# Shaping a nanobody against the Hbp1 NEAT domain

The starting design is a 122-residue nanobody that rests all three of its binding loops on the NEAT domain of hemin/hemoglobin-binding protein 1 (Hbp1) from Listeria monocytogenes serovar 1/2a. All structures and outcomes here are computed predictions, not measurements, and real binding may differ.

Target sequence: LKDGTYSVDYTVIQGDSDSASMANDYFDKPATVTVNGGKSTVSLQVNHSKWITGLWVEGNAVSVTSKNASSDTRKVSFPVSTLSNPVNAKIKVDIDDDDLNYHHEYQIKLRFDEGSAKAL

Starting nanobody: AVQLQASGGGFVQPGGSLRLSCAASGFTRSPLMMGWFRQAPGKEREFVSAIGLRSGNTYYADSVKGRFTISRDNSKNTVYLQMNSLRAEDTATYYCAASFIFFKDPESVAYWGQGTQVTVSS

Predicted starting complex, target first:
Amino acid sequence: LKDGTYSVDYTVIQGDSDSASMANDYFDKPATVTVNGGKSTVSLQVNHSKWITGLWVEGNAVSVTSKNASSDTRKVSFPVSTLSNPVNAKIKVDIDDDDLNYHHEYQIKLRFDEGSAKAL
Amino acid sequence: AVQLQASGGGFVQPGGSLRLSCAASGFTRSPLMMGWFRQAPGKEREFVSAIGLRSGNTYYADSVKGRFTISRDNSKNTVYLQMNSLRAEDTATYYCAASFIFFKDPESVAYWGQGTQVTVSS
């Protein structure tokens, strides 16, 4: 892709296969991708933000760029090494209530549909 | 209290069909997904199918793809599993399950229902 800002579709897939991960439902579509000097930075929104206590892409914690408490969402930003192949990531979910103690962490991948890119 | 009430099990010959139902009540917060696991005698509980309660996205174990269809009725808080082309290896107790993320692994399931028996035998 040329330098610029794009809307890009993506799917969250399982860490050990090409099948969609159930974690995909936490990720709002599309992503925004900014290309500068051949380096890509992704911005996207996650829902159920209170439950998602960790998100790492290529081993690095994502940057939180905004939060919306009323919709329970947040936007995150992170560099990616490529848009052509699935990108390794990890998500942590913690829900800690009087009647629920749910704590899980999963390996996932982000699969960008580079052909879906539309200049913004 | 959370309740997941599964029904629709039974005895069927190979090649036959069954439809399982799971009615949900008592959630103080909506889980992200509902679905089904199964357990045959002497085996570990295994993932069968799930549906995203917000997205409607469906997920299937490879062993059931093309034969089983999961669906949801939003007005009844109920999920259904249509099981076609049943085989002897589908014989198991089927458990309705609800979870928040990635519940292919039984330990990631937040809530379990009672089992319903499916027996496929000639």

Numbering runs sequentially along each chain. In CDR3, binder Phe100 and Ile101 lie against a largely hydrophobic target surface that includes Tyr26, Trp51, Val93 and Tyr102. In CDR1, binder Arg29 forms a salt bridge with target Asp97. CDR2 hydrogen-bonds to target Asp25 and, with framework Phe47, covers target Met22.

Each variant makes replacements in the parent sequence, meaning the best nanobody so far.

## Arginine in place of Thr28, glutamate in place of Ile101

Problem. Binder Thr28 has no steady contact, while Ile101 packs against target Tyr26, Val93, Tyr102 and Tyr106. Are these replacements a good idea or a bad one?

Solution. A bad idea: predicted binding drops, and the parent sequence stays. The variant has no reliable placement. A charge on a hydrophobic surface is the likely cause, though the two replacements are not separated.

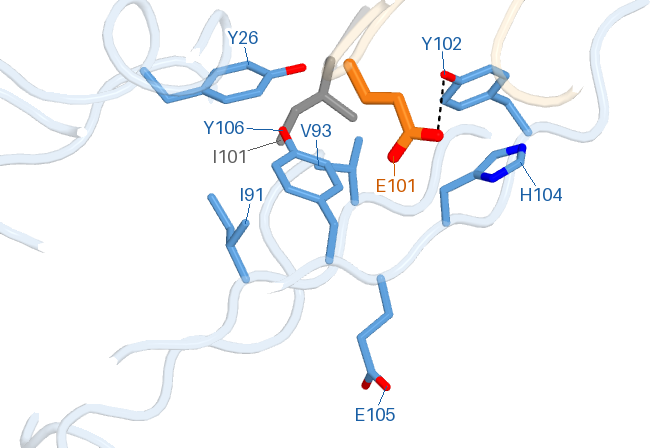
Glutamate (orange) in place of Ile101 (gray), with target residues including Tyr26, Val93 and Tyr102 in blue. In every panel, a dashed line is a polar contact in that particular model; the text counts only contacts that most of the models share.

## Asparagine in place of Glu107, tyrosine in place of Ser108, threonine in place of Ala110

Problem. In CDR3, Glu107 hydrogen-bonds to target His104, Ser108 bonds to target Tyr102 and Tyr106, and Ala110 touches target Tyr102. Is this variant worse at binding than the parent sequence?

Solution. Yes, it is predicted to be worse and is dropped. Its position on the target is uncertain. Larger side chains at 108 and 110 may crowd this close-fitting stretch.

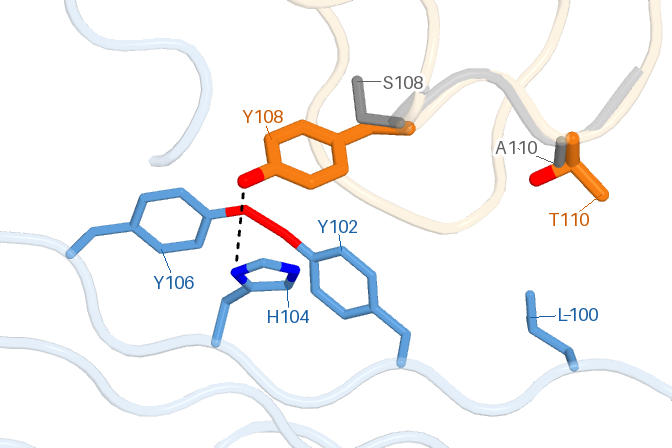
Tyrosine in place of Ser108 and threonine in place of Ala110, with the parent overlaid, near target Tyr102 and Tyr106.

## Phenylalanine in place of Met33, asparagine in place of Phe102

Problem. Met33 in CDR1 meets target Met22 and Asp25, and Phe102 in CDR3 meets target Tyr106. How would you describe the impact on binding?

Solution. Positive, the prediction suggests, and both replacements carry forward. Each keeps its partners, while binder Arg29 gains a salt bridge to target Asp99 and binder Arg54 loses one to target Asp28. A rigid ring may cover the target methionine better, and asparagine may fit the loop more easily.

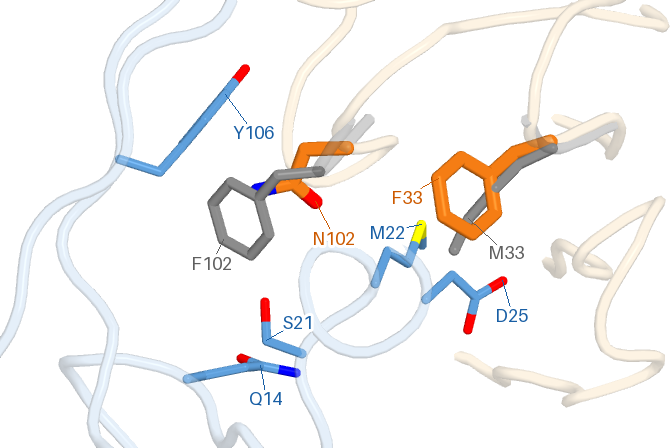
Phenylalanine in place of Met33 and asparagine in place of Phe102, near target Met22, Asp25 and Tyr106.

## Methionine in place of Ala110

Problem. Binder Ala110 sits against target Tyr102. How does methionine here compare with the parent sequence?

Solution. It is predicted to underperform by a wide margin and is discarded. No dependable complex emerges, perhaps because a space that suits a methyl group cannot hold a long side chain.

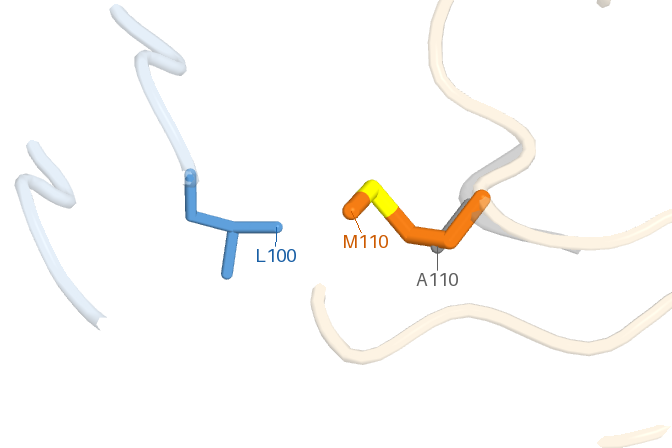
Methionine in place of Ala110, with the parent overlaid, near target Leu100.

## Tyrosine in place of Phe100, leucine in place of Phe103

Problem. In CDR3, Phe100 contacts target Trp51, Ile95, Leu100 and Tyr102, and Phe103 touches target Met22. Good idea or bad idea for binding?

Solution. A good idea: predicted affinity rises, and both are kept. The new residues retain the same partners, and binder Lys104 loses a salt bridge to target Asp16, so the contacts do not explain the gain.

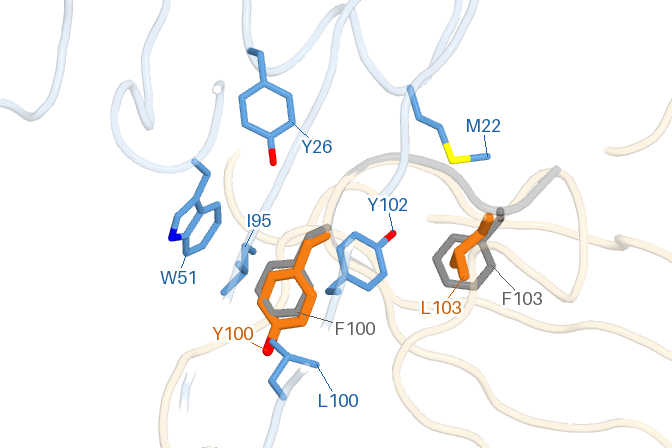
Tyrosine in place of Phe100 and leucine in place of Phe103, near target Met22, Trp51 and Tyr102.

## Phenylalanine in place of Asn102

Problem. Binder Asn102 rests on target Tyr106. Does restoring phenylalanine make binding worse?

Solution. Yes, modelled binding is worse, so asparagine stays. The ring contacts target Met22 instead, binder Ala50 loses that methionine, and binder Leu32 loses target His48 and Trp51. The extra bulk may disturb how the other loops sit.

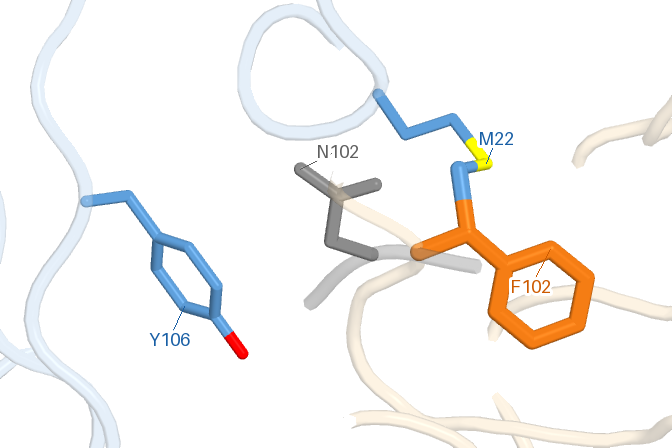
Phenylalanine in place of Asn102, near target Met22 and Tyr106.

## Lysine in place of Ile101

Problem. Binder Ile101 nestles among target Ala23, Tyr26, Ile91, Val93, Tyr102 and Tyr106. What impact would lysine have?

Solution. A strongly negative one is predicted, and isoleucine remains. The nanobody cannot be placed with confidence. Together with the glutamate variant, this suggests that the pocket disfavors either charge, since burying one means stripping away its water.

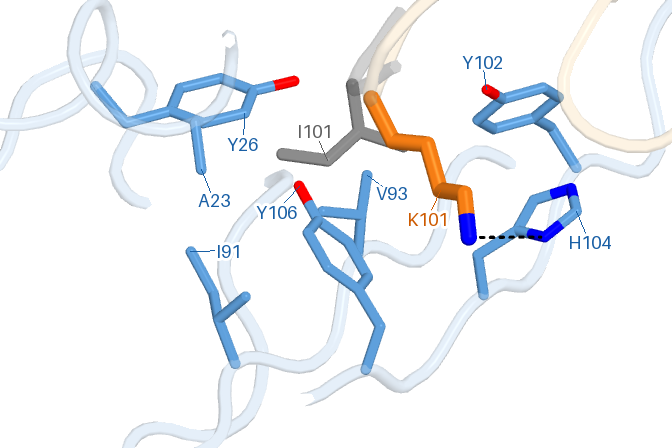
Lysine in place of Ile101, near target Tyr26, Ile91, Val93 and Tyr106.

## Phenylalanine in place of Tyr100

Problem. Binder Tyr100 lies against target Trp51, Ile95, Leu100 and Tyr102, with backbone hydrogen bonds to target Tyr26 and Tyr102. How does a variant lacking its hydroxyl compare?

Solution. It is expected to match the parent sequence, which is retained. Phenylalanine makes the same contacts, so the hydroxyl seems dispensable. By inference, binder Leu103 supplies the gain seen when it arrives with Tyr100.

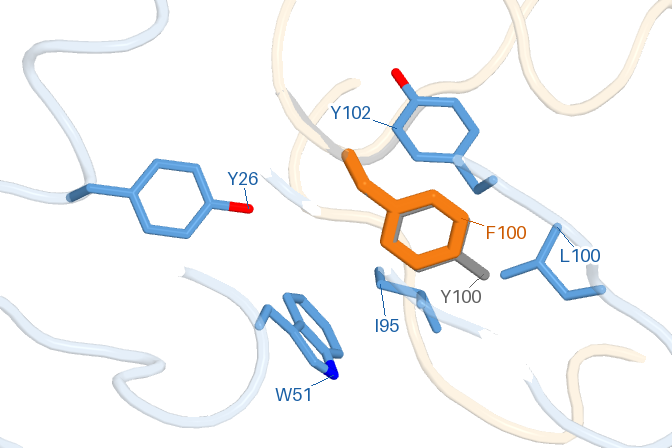
Phenylalanine in place of Tyr100, near target Tyr26, Trp51 and Ile95.

## Leucine in place of Tyr100, tyrosine in place of Asn102

Problem. Binder Tyr100 covers the patch around target Trp51, and binder Asn102 touches target Tyr106. Is moving the aromatic ring along the loop a good idea or a bad one?

Solution. A bad one: computed binding falls sharply, and neither replacement is kept. No trustworthy pose is found. Crowding at binder position 102 is plausible, but this variant does not isolate it.

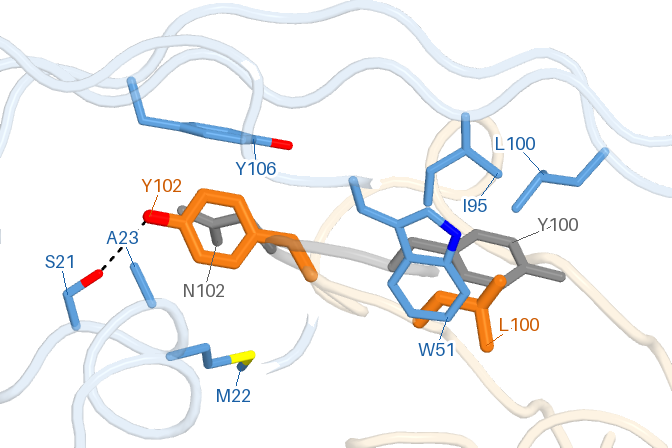
Leucine in place of Tyr100 and tyrosine in place of Asn102, near target Met22, Trp51 and Tyr106.

## Leucine in place of Tyr100, phenylalanine in place of Asn102

Problem. The same binder residues, beside target Trp51 and Tyr106 respectively, change again. Is this variant worse than the parent sequence?

Solution. Yes, it is predicted to be worse and is set aside. The nanobody shifts, leaving the leucine grazing target Trp51 while the phenylalanine reaches target Met22, Ala23, Tyr26, Val93, Tyr102 and Tyr106. Broader contact at one position need not mean a better overall fit. Because this phenylalanine also hurts alone, the leucine's share is unclear.

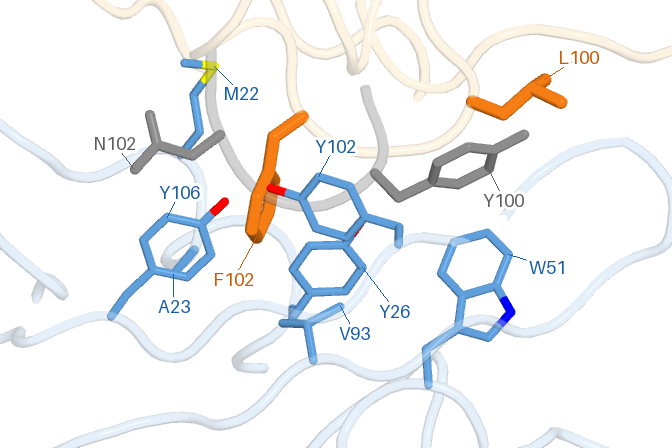
Leucine in place of Tyr100 and phenylalanine in place of Asn102, near target Tyr26, Trp51 and Tyr106.

## Arginine in place of Tyr100

Problem. The ring of binder Tyr100 meets target Trp51, Ile95, Leu100 and Tyr102. How would you describe the impact of a positive charge here?

Solution. Most likely negligible, by the prediction, and tyrosine stays. The pose shifts, and arginine only brushes target Trp51, Asp97, Asp99 and Leu100. Binder Arg29 loses its bridge to target Asp97, but new contacts from binder Tyr59 to target Ser21 and Asn24 may compensate.

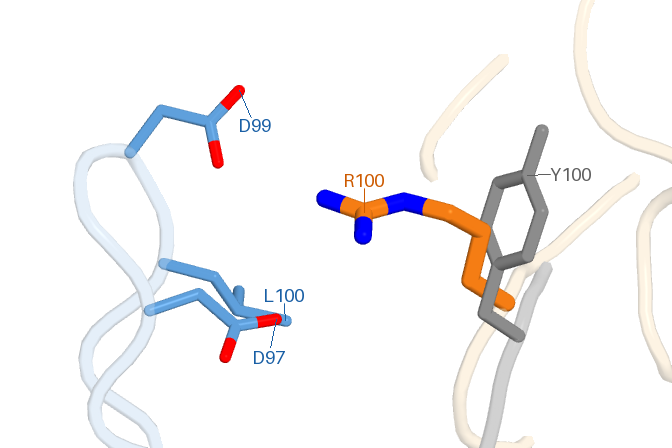
Arginine in place of Tyr100, with the parent overlaid, near target Asp97, Asp99 and Leu100.

## Arginine in place of Thr28, leucine in place of both Tyr59 and Asn102

Problem. Binder Thr28 now hydrogen-bonds to target Asp99. Tyr59 in CDR2 touches target Met22 and bonds to target Asp25, while binder Asn102 meets target Tyr106. How does this variant compare?

Solution. It is expected to fall far short of the parent sequence and is dropped. Binder Arg28 forms salt bridges with target Asp97 and Asp98, and binder Leu102 contacts target Met22 and Tyr106. However, binder Leu59 loses the hydrogen bond and scarcely reaches target Met22, which also parts from binder Phe47 and Ala50. These losses may outweigh the new bridges.

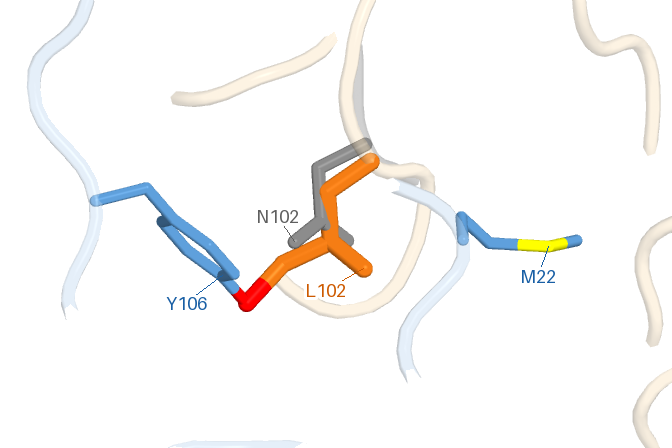
Leucine in place of Asn102, near target Met22 and Tyr106.

## Tyrosine in place of Leu32, phenylalanine in place of Ile101, threonine in place of Leu103

Problem. Leu32 in CDR1 contacts target Tyr26, His48 and Trp51. Binder Ile101 occupies the pocket around target Val93, and binder Leu103 touches target Met22. Good idea or bad idea?

Solution. A bad idea: predicted binding drops steeply, and the parent sequence stands. No convincing arrangement appears. The rings may overfill their sites, or threonine may weaken hydrophobic packing, but no single replacement can be blamed.

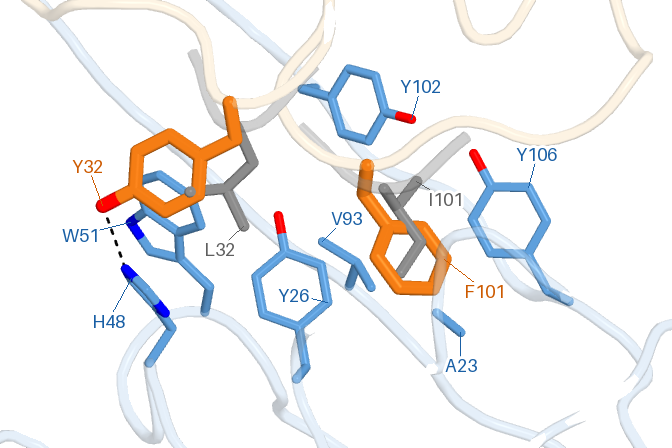
Tyrosine in place of Leu32 and phenylalanine in place of Ile101, near target Tyr26, His48, Trp51 and Val93.

## Lysine in place of Thr28

Problem. Thr28 in CDR1 hydrogen-bonds to target Asp99. Is the lysine variant worse at binding?

Solution. No, it is predicted to be slightly better and becomes the parent sequence. Lysine lies against target Asp99 without a salt bridge. General attraction to this acidic stretch may explain the small gain.

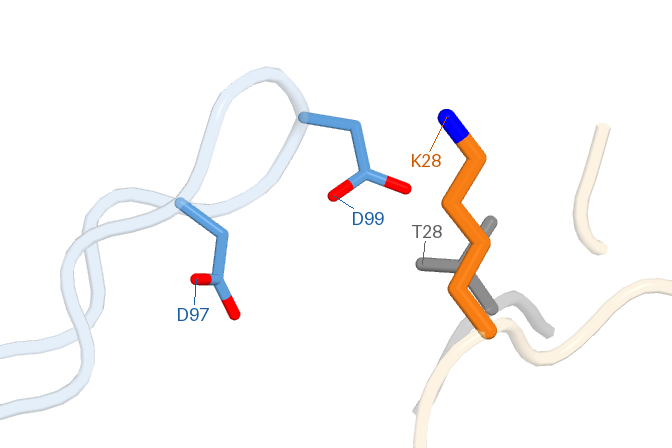
Lysine in place of Thr28, near target Asp97 and Asp99.

## Arginine in place of Lys28, isoleucine in place of Arg29, serine in place of Asn57

Problem. Binder Lys28 touches target Asp99. Binder Arg29 pairs with target Asp97 and Asp99 and leans on target Trp51 and Leu100. Asn57 in CDR2 hydrogen-bonds to target Asp25. What impact would you expect?

Solution. The predicted impact is positive, and all three are kept. Binder Arg28 forms salt bridges with target Asp97 and Asp98, binder Ile29 rests on target Trp51 and Asp97, and binder Ser57 only skims target Asp25. Dividing charge pairing and packing between neighbors may help, though no replacement is tested alone.

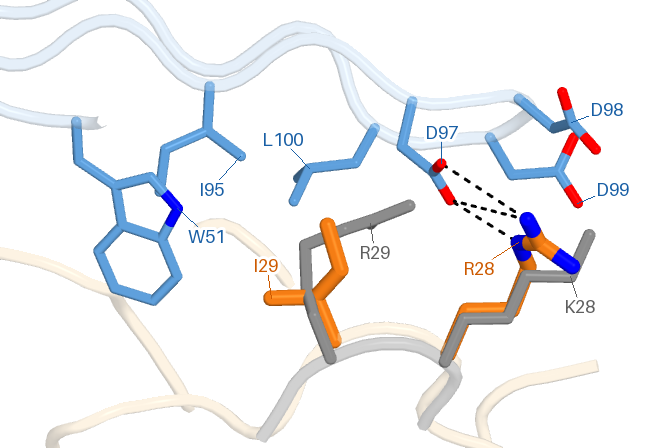
Arginine in place of Lys28 and isoleucine in place of Arg29, near target Trp51, Asp97 and Asp98.

## The resulting design

The best design carries Arg28, Ile29, Phe33, Ser57, Tyr100, Asn102 and Leu103. It is predicted to bind far better than the starting nanobody, with a confidently modelled interface.

Final sequence: AVQLQASGGGFVQPGGSLRLSCAASGFRISPLFMGWFRQAPGKEREFVSAIGLRSGSTYYADSVKGRFTISRDNSKNTVYLQMNSLRAEDTATYYCAASYINLKDPESVAYWGQGTQVTVSS

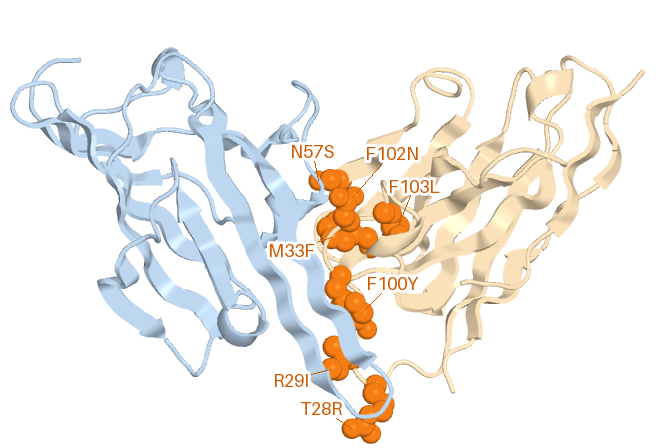
The final complex, with the target pale blue, the binder pale orange and the replaced side chains as orange spheres.

## What this target wants from a binder

The predictions favor a hydrophobic center, with binder Ile101 in the pocket lined by target Tyr26, Val93, Tyr102 and Tyr106. At binder position 100, tyrosine and phenylalanine serve about equally against target Trp51, and arginine is tolerated in a shifted pose. Binder position 102 does best with compact asparagine, and 110 with small alanine.

Around this center, they favor covering target Met22 with binder Phe33, Phe47, Ala50, Tyr59 and Leu103. They also favor a positive charge at binder position 28, facing target Asp97 to Asp99, with aliphatic binder Ile29 and Leu32 against target Trp51.

The predictions argue against charge at binder position 101 and against large hydrophobic side chains at 102 or 110. Rings at 32, 101 or 108 and leucine at 59 also look risky, although each appears only alongside other replacements.